Editing a minibinder against a Snodgrassella DUF2158 protein

The starting design is a 94-residue minibinder that lays its first strand and first helix against a DUF2158 domain-containing protein from Snodgrassella. All structures and binding effects described here are computed, not measured.

Target sequence: MNYPNGDEIRAGDILGLEGGMTGLVLCSFDSKDYLPEFDYEFWIDTCKTGIMVDTDVAGLIHYSEPNSNFKLLKRKSKNSLNTSVF

Starting design: SKEPQNVIFLVDKDESKEELRKKFRKELEAAIKSFFSPKEQEEELKKLDDIIEKGIKVIKEGAPPTEPVRLPIKDKLILVIQKPREKDEEEENQ

Predicted complex (target, then binder):
Amino acid sequence: MNYPNGDEIRAGDILGLEGGMTGLVLCSFDSKDYLPEFDYEFWIDTCKTGIMVDTDVAGLIHYSEPNSNFKLLKRKSKNSLNTSVF
Amino acid sequence: SKEPQNVIFLVDKDESKEELRKKFRKELEAAIKSFFSPKEQEEELKKLDDIIEKGIKVIKEGAPPTEPVRLPIKDKLILVIQKPREKDEEEENQ
């Protein structure tokens, strides 16, 4: 799954979303790219493809299709993130 | 492909109905504003109390689900009520 400019969305990215909402990419199911504490094996059967995002106001959202409003705000190293178990 | 987006709500059985209403409302309003046009937002926000009460009933009055419970919101969103992984089920096996 990619940003509108074609760059790949990665786990650890901070997304801008519509309405000023932001979110942390926990997982890209398409590339098997996820944060260390993300329970990939639990979520892969429910989500299958796309990305899981921990948003600031809407909780967890699974995006199965690209969204034209996706904007990379910041790219964090997976080693520097302190995530809850998901 | 036009798959609905999934708003994931992990169940916390210890939350009160009022805490759940507040959490559902906050999260679903944000999701509706993200995925629907302004006209559709107005329509879906009017229905929001009914959707919230259905979600609370699933959590408080339903049998524990073996699978996620899915409540569609038009053709763009699905509210997914997900039970957390129960790795410590041996303690409940009496």

In the binder's first strand, Asn6 and Ile8 form backbone hydrogen bonds with target His62 and Leu60, respectively. The helix runs past target Val57, Ala58 and Gly59 and brings binder Phe35 against target Ile61 and Tyr63. Binder Gln82 and Arg85 meet a helical patch around target Phe42. Each variant edits the baseline, the best binder so far.

The first variant is Ala30Val/Gln82His. Ala30, in the helix, rests on target Val57 and Ala58, while Gln82, in the third strand, lies against target Phe42 and Trp43. The pair ranks far worse, and no reliable binding position emerges. Valine may crowd the helix contact, but either edit could be responsible.

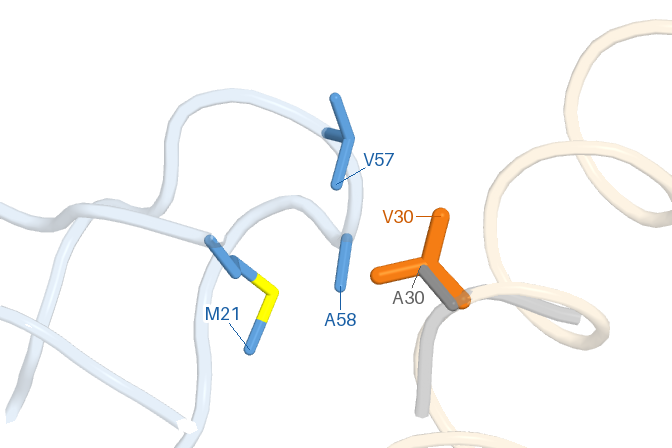
Ala30Val is laid onto the baseline pose near target Met21, Val57 and Ala58, with the old side chain gray, the new one orange and the target's residues blue. Each close-up shows one of several predicted models, with close polar atoms joined by dashes; the description keeps to bonds found in a majority of the models.

Next comes Ile8Val/Ala30Ile/Arg70His/Arg85Lys. Ile8 sits among target Trp43, Met52 and Leu60, and Ala30 on target Val57 and Ala58. Arg70 grazes target Thr46, and Arg85 forms a salt bridge with target Asp39. This variant underperforms badly in silico. Its placement is uncertain, and the loss cannot be divided among the edits.

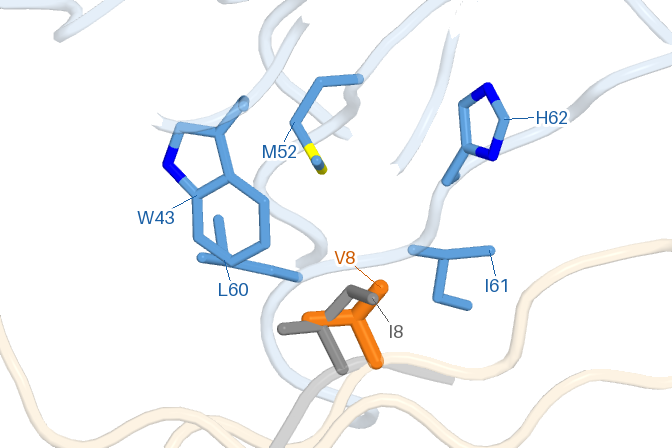
Ile8Val is shown with target Trp43, Met52, Leu60 and His62.

Ile8Tyr changes only the strand residue that fits against target Trp43, Met52 and Leu60. It ranks far worse, with no dependable model of the complex. This hydrophobic patch probably cannot accommodate a large, rigid ring tipped with a polar hydroxyl.

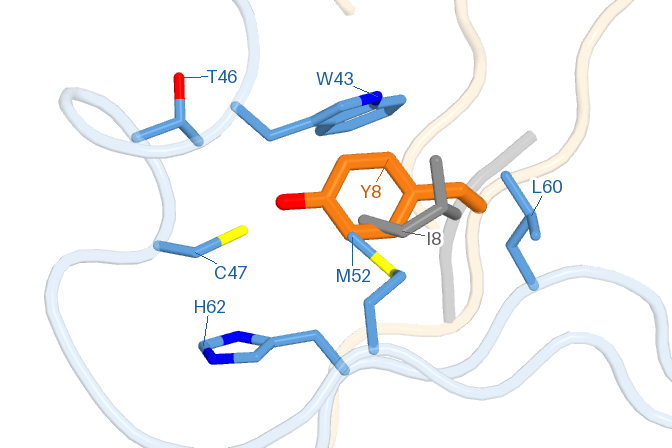
Ile8Tyr appears among target Trp43, Thr46, Met52 and Leu60.

Glu27Lys/Ser34Lys alters the helix, where Glu27 contacts target Ala58 and Gly59 and Ser34 skims target Glu18, Met21 and Tyr63. The variant falls far below the baseline in silico and cannot be placed reliably. The shift toward positive charge or the added length at position 34 may be the cause.

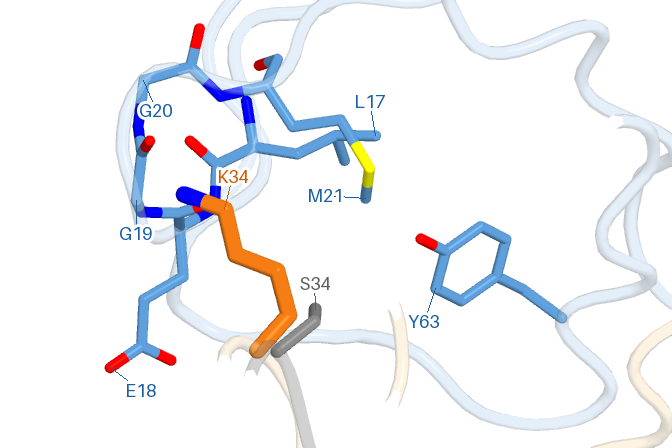
Ser34Lys is overlaid on the baseline pose near target Glu18, Met21 and Tyr63.

In Ala31Ser/Arg85Leu, the helix alanine being replaced only brushes target Ala58, whereas the loop arginine pairs with target Asp39 and leans on target Phe42. The result ranks far worse, and its binding geometry is unresolved. Leucine cannot form the salt bridge, a plausible cost, although the serine may also contribute.

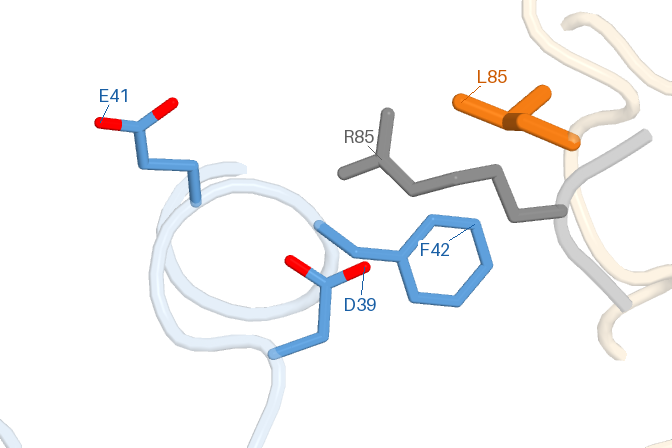
Arg85Leu is shown beside target Asp39, Glu41 and Phe42.

Glu3Met/Ile8Val/Lys26Asp/Glu27Met combines the shorter side chain at the target's Trp43 patch with three changes of charge. Glu3 lightly touches target Ser64 and Glu65, Lys26 lies on target Val57, and Glu27 on target Ala58 and Gly59. The combination underperforms by a wide margin in silico. Without a trustworthy pose, no contact explains the drop.

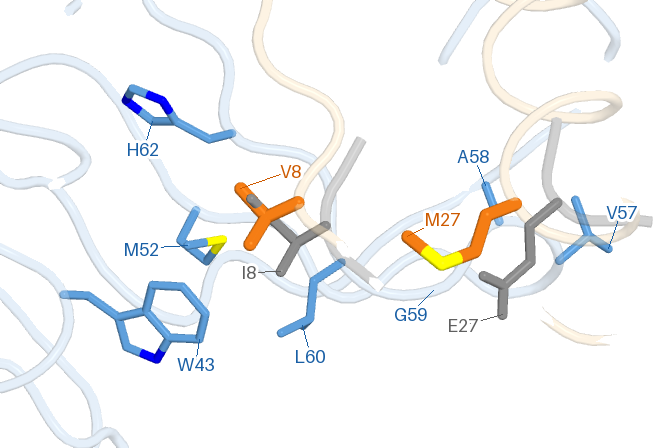
Ile8Val and Glu27Met appear with target Trp43, Met52, Ala58, Gly59 and Leu60.

Glu3Ile/Ile8Glu/Phe35Ile/Lys87Glu replaces the peripheral Glu3, the closely packed Ile8, the Phe35 ring on target Ile61 and Tyr63, and Lys87, which has no stable partner. It ranks far worse and yields no credible pose. A carboxylate in the nonpolar surroundings of position 8 is likely costly, though this variant does not isolate it.

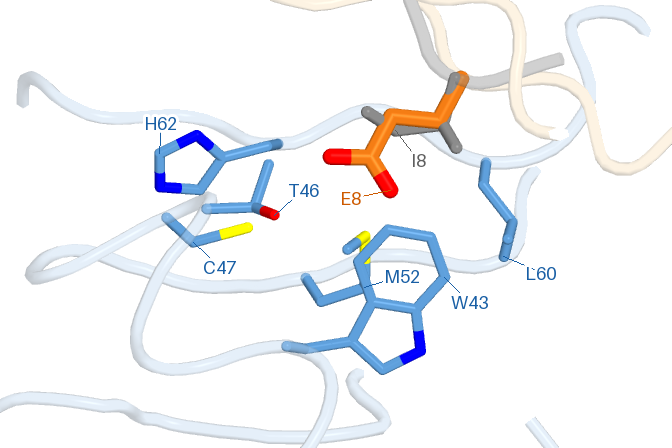
Ile8Glu is laid onto the baseline pose among target Trp43, Met52 and Leu60.

Ile8Val alone removes one carbon from the side chain facing target Trp43, Met52 and Leu60. It ranks worse. Valine keeps those partners and the backbone hydrogen bond to target Leu60, so it presumably just fills the space less well. The steeper losses of the earlier valine-containing variants therefore seem to involve their other edits.

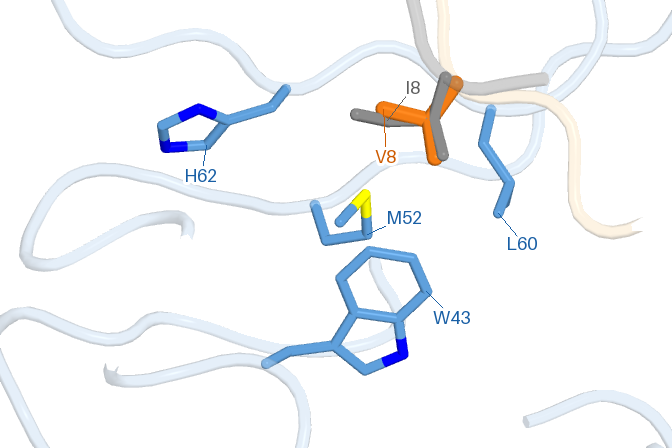
Ile8Val is shown against target Trp43, Met52, Leu60 and His62.

Val7Met/Ile8Ala/Glu27Asp/Pro68Ser trims Ile8 further and shortens Glu27 over target Ala58 and Gly59. Val7 makes glancing contact with target Ala58 and Leu60, as Pro68 does with target Thr46. The variant underperforms in silico, and its position is uncertain. Alanine probably leaves the hydrophobic patch underfilled, but three other edits cloud that reading.

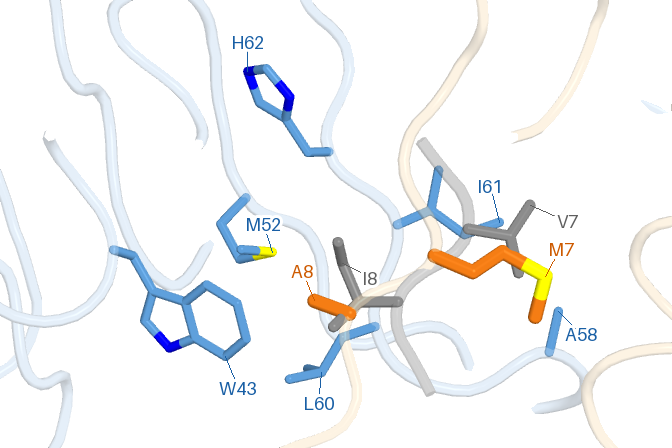
Ile8Ala and Val7Met appear with target Trp43, Met52, Ala58 and Leu60.

Ser1Asn/Ala30Trp changes the terminal serine, which grazes target Glu65, and the alanine facing target Val57 and Ala58. It ranks far worse, leaving no reliable complex. Valine, isoleucine and tryptophan at position 30 have now all accompanied large losses, which suggests little room there, although none is tested alone.

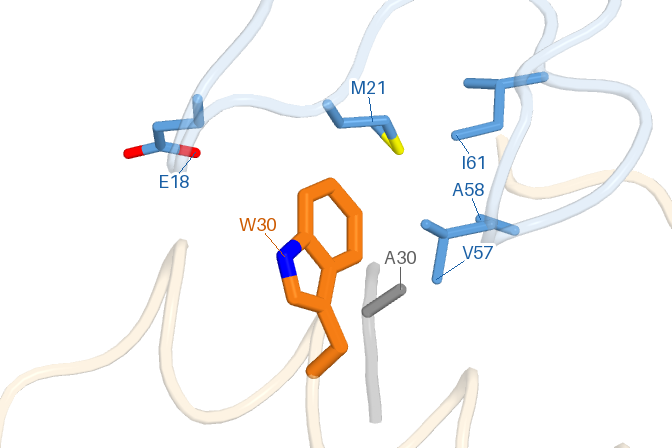
Ala30Trp is shown near target Met21, Val57, Ala58 and Ile61.

Glu3Ser/Asn6Gln/Pro84Glu/Arg85Met edits two marginal contacts, Glu3 and Pro84, and two firmer ones. Asn6 hydrogen-bonds to target His62 in addition to their backbone pairing, and Arg85 bridges to target Asp39. In silico, the variant underperforms severely and has no settled pose. Glutamine may overshoot the histidine, and methionine cannot replace arginine's charge.

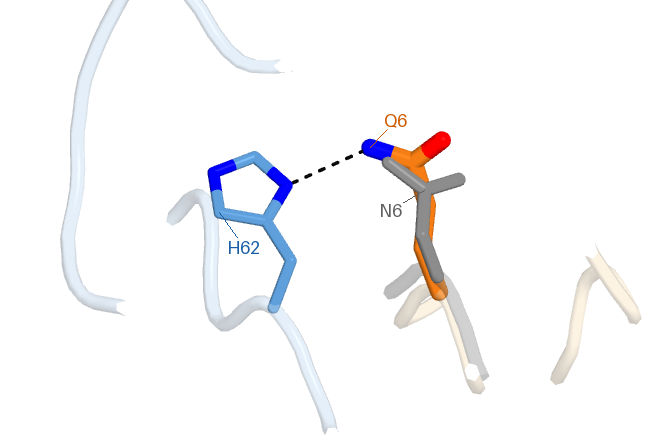
Asn6Gln appears beside target His62.

In Leu10Phe/Phe35Leu/Lys83Arg/Arg85Phe, the outgoing Leu10 touches target Trp43, and Phe35 covers target Ile61 and Tyr63. Lys83 skims target Phe42, while Arg85 engages both that ring and target Asp39. The ranking is far worse. The modelled complex is too uncertain to show which exchange matters.

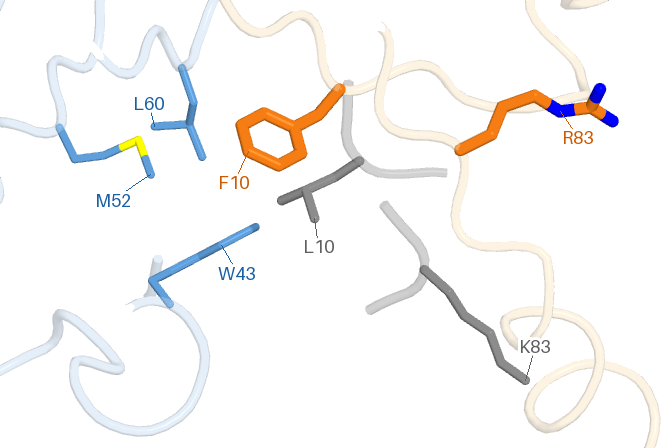
Leu10Phe and Lys83Arg are shown with target Trp43, Met52 and Leu60.

Pro4Leu/Val7Gly replaces residues with only faint contacts, Pro4 to target Ser64 and Val7 to target Ala58 and Leu60. This variant ranks far worse and cannot be positioned with confidence. Proline restrains a backbone and valine favors strands, so losing them may loosen the segment that pairs with the target.

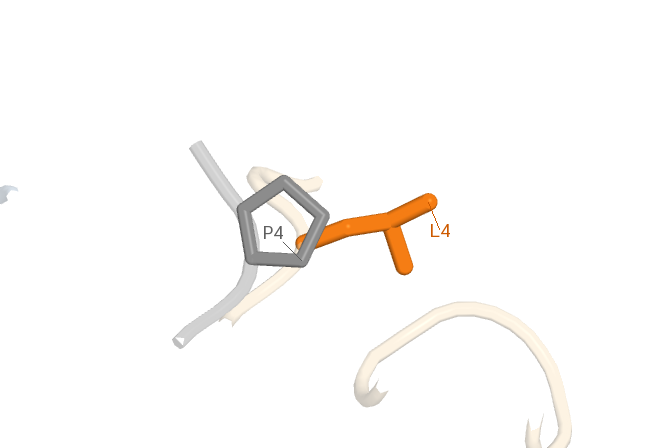
Pro4Leu is overlaid on the baseline pose, with no target residue close enough to draw.

Thr66Gly removes a loop side chain that has no stable contact with the target. It outperforms the starting design in silico and becomes the baseline. Glycine gains no partner itself, but binder Phe35 now reaches target Met21, and binder Gln82 meets target Thr46. A more flexible loop may let the binder settle differently, though the contacts do not establish how.

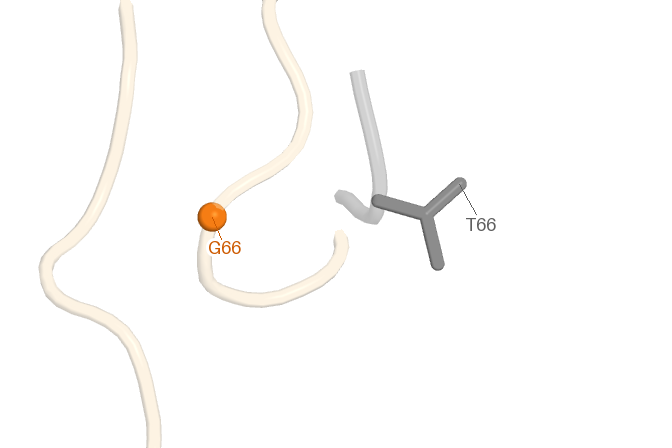
Thr66Gly is shown with the old binder laid onto the new pose and no target residue within drawing range.

Pro4Lys/Ser34Ile follows. In the new baseline, Pro4 has no lasting contact, and Ser34 rests against target Met21. The variant ranks better, so both edits are carried forward. Lys4 stays free of the target, while Ile34 lies against target Glu18 and Met21. Added nonpolar surface beside the methionine is the likelier explanation, but the edits are not separated.

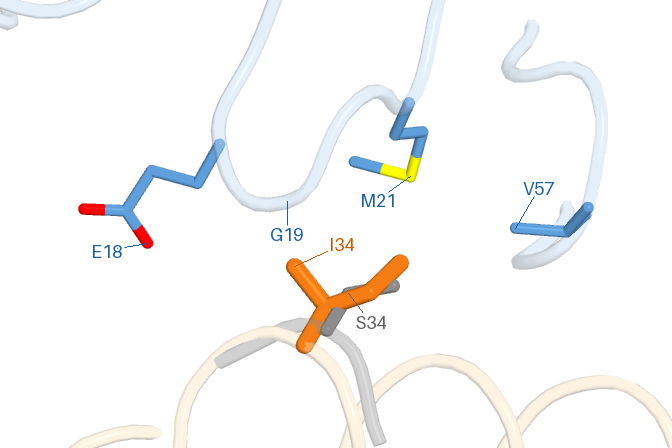
Ser34Ile appears with target Glu18, Gly19, Met21 and Val57.

Glu3Ala/Ala30Arg/Ala31Glu/Lys83Arg changes Ala30, still on target Val57 and Ala58, and three light contacts: Glu3 with target Pro66 and Asn67, Ala31 with target Ala58, and Lys83 with target Phe42. It underperforms heavily in silico, with no dependable placement. Long, charged side chains may keep the helix from approaching closely, consistent with the other enlargements at position 30.

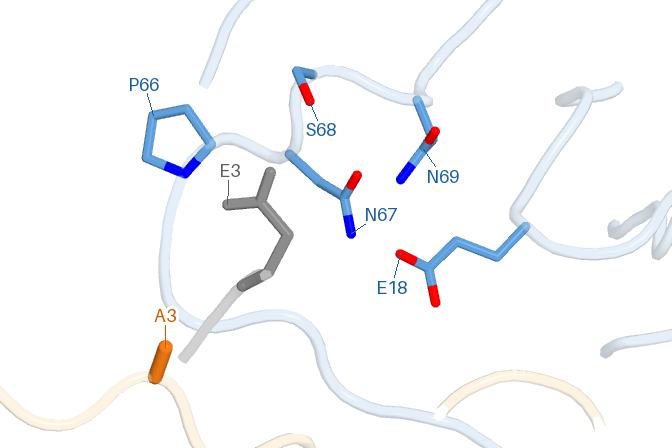
Glu3Ala is laid onto the baseline pose near target Glu18, Pro66 and Asn67.

Leu10Ala/Glu27Asp/Leu79Met/Pro84Lys alters two strand leucines that lack stable target contacts in this baseline, Glu27 on target Ala58 and Gly59, and Pro84 at the fringe of target Phe42. The set ranks better, and all four edits join the baseline. Ala10 contacts target Trp43, Asp27 keeps target Ala58, and Lys84 lies on target Phe42. Met79 finds no partner, and binder Gln82 loses its packing against target Thr46. Closer contact with the two aromatic rings may explain the gain, but no single edit can be credited.

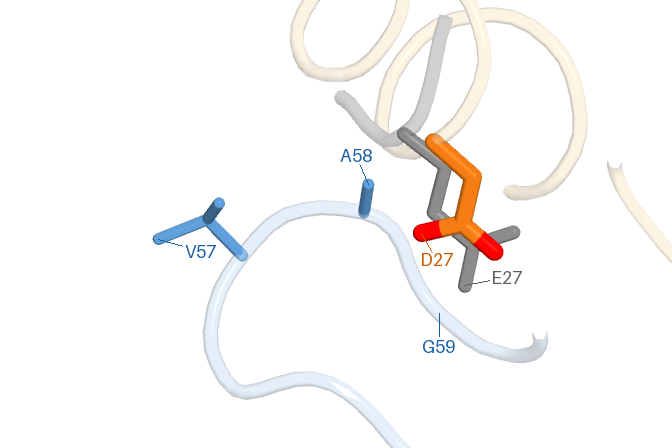
Glu27Asp is shown beside target Val57, Ala58 and Gly59.

In Gln5Glu/Gln82Asn/Lys83Glu/Lys84Asn, the original Gln5 lies on target Ile61 and Tyr63. Gln82 contacts target Phe42 and Trp43 and hydrogen-bonds to target Thr46 and the Phe42 backbone; Lys83 grazes that phenylalanine, and Lys84 rests on it. The variant ranks worse. Glu5 sits near the like charge of target Glu18, Asn82 loses the backbone hydrogen bond, and Asn84 scarcely reaches the ring. Together these changes probably outweigh a new contact between binder Ile34 and target Val57.

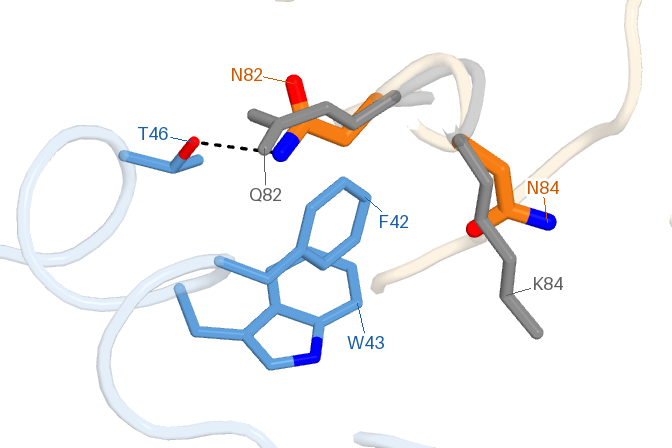
Gln82Asn and Lys84Asn appear with target Phe42, Trp43 and Thr46.

Glu3Leu/Arg70Lys/Val80Ser/Lys83Met replaces Glu3, now against target Glu65, and second-strand Arg70, which hydrogen-bonds to the backbone of target Thr46. Val80 and Lys83 brush target Thr46 and Phe42, respectively. This variant greatly underperforms in silico and gives no reliable pose. Lysine may miss arginine's hydrogen bond, or serine may destabilize the third strand.

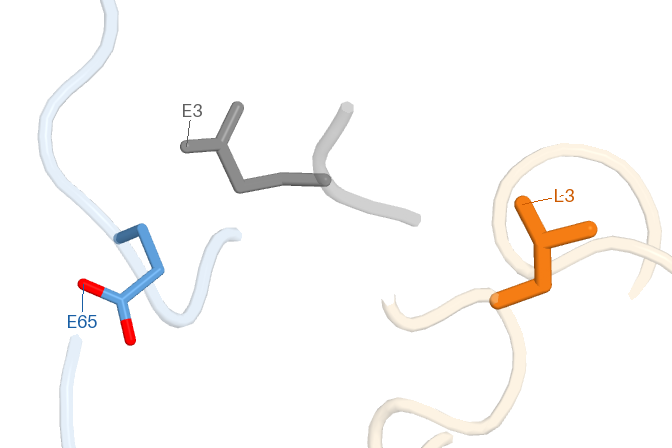
Glu3Leu is overlaid on the baseline pose beside target Glu65.

The best design overall is Pro4Lys/Leu10Ala/Glu27Asp/Ser34Ile/Thr66Gly/Leu79Met/Pro84Lys. It ranks far better than the start, and its interface is predicted with confidence.

Final design: SKEKQNVIFAVDKDESKEELRKKFRKDLEAAIKIFFSPKEQEEELKKLDDIIEKGIKVIKEGAPPGEPVRLPIKDKLIMVIQKKREKDEEEENQ

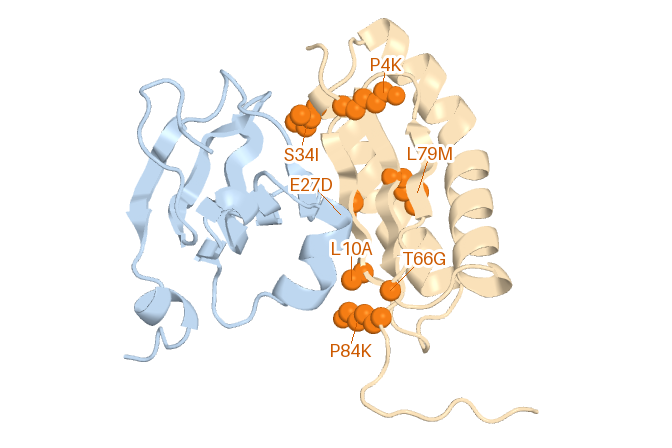
The whole final complex has the target in pale blue, the binder in pale orange and the side chains that differ from the start as orange spheres.

The predictions favor a binder strand paired with target Leu60 and His62, carrying asparagine at position 6 and isoleucine at position 8. The evidence is clearest for Ile8, where a smaller valine and a bulkier tyrosine each rank worse alone. In the helix, they favor a small Ala30 against target Val57 and Ala58, followed by hydrophobic Ile34 and Phe35, which between them cover target Met21, Ile61 and Tyr63.

Around target Phe42, Trp43 and Thr46, the preferred models use a small Ala10, the long side chain of Lys84, and hydrogen bonds from Arg70 and Gln82. Glycine at binder position 66 helps without a steady contact of its own. With the caution that most edits are tested in groups, the predictions argue against bulk at binder position 30, glycine within the paired strand, a shorter side chain at position 82, and negative charge at position 8 or close to target Glu18.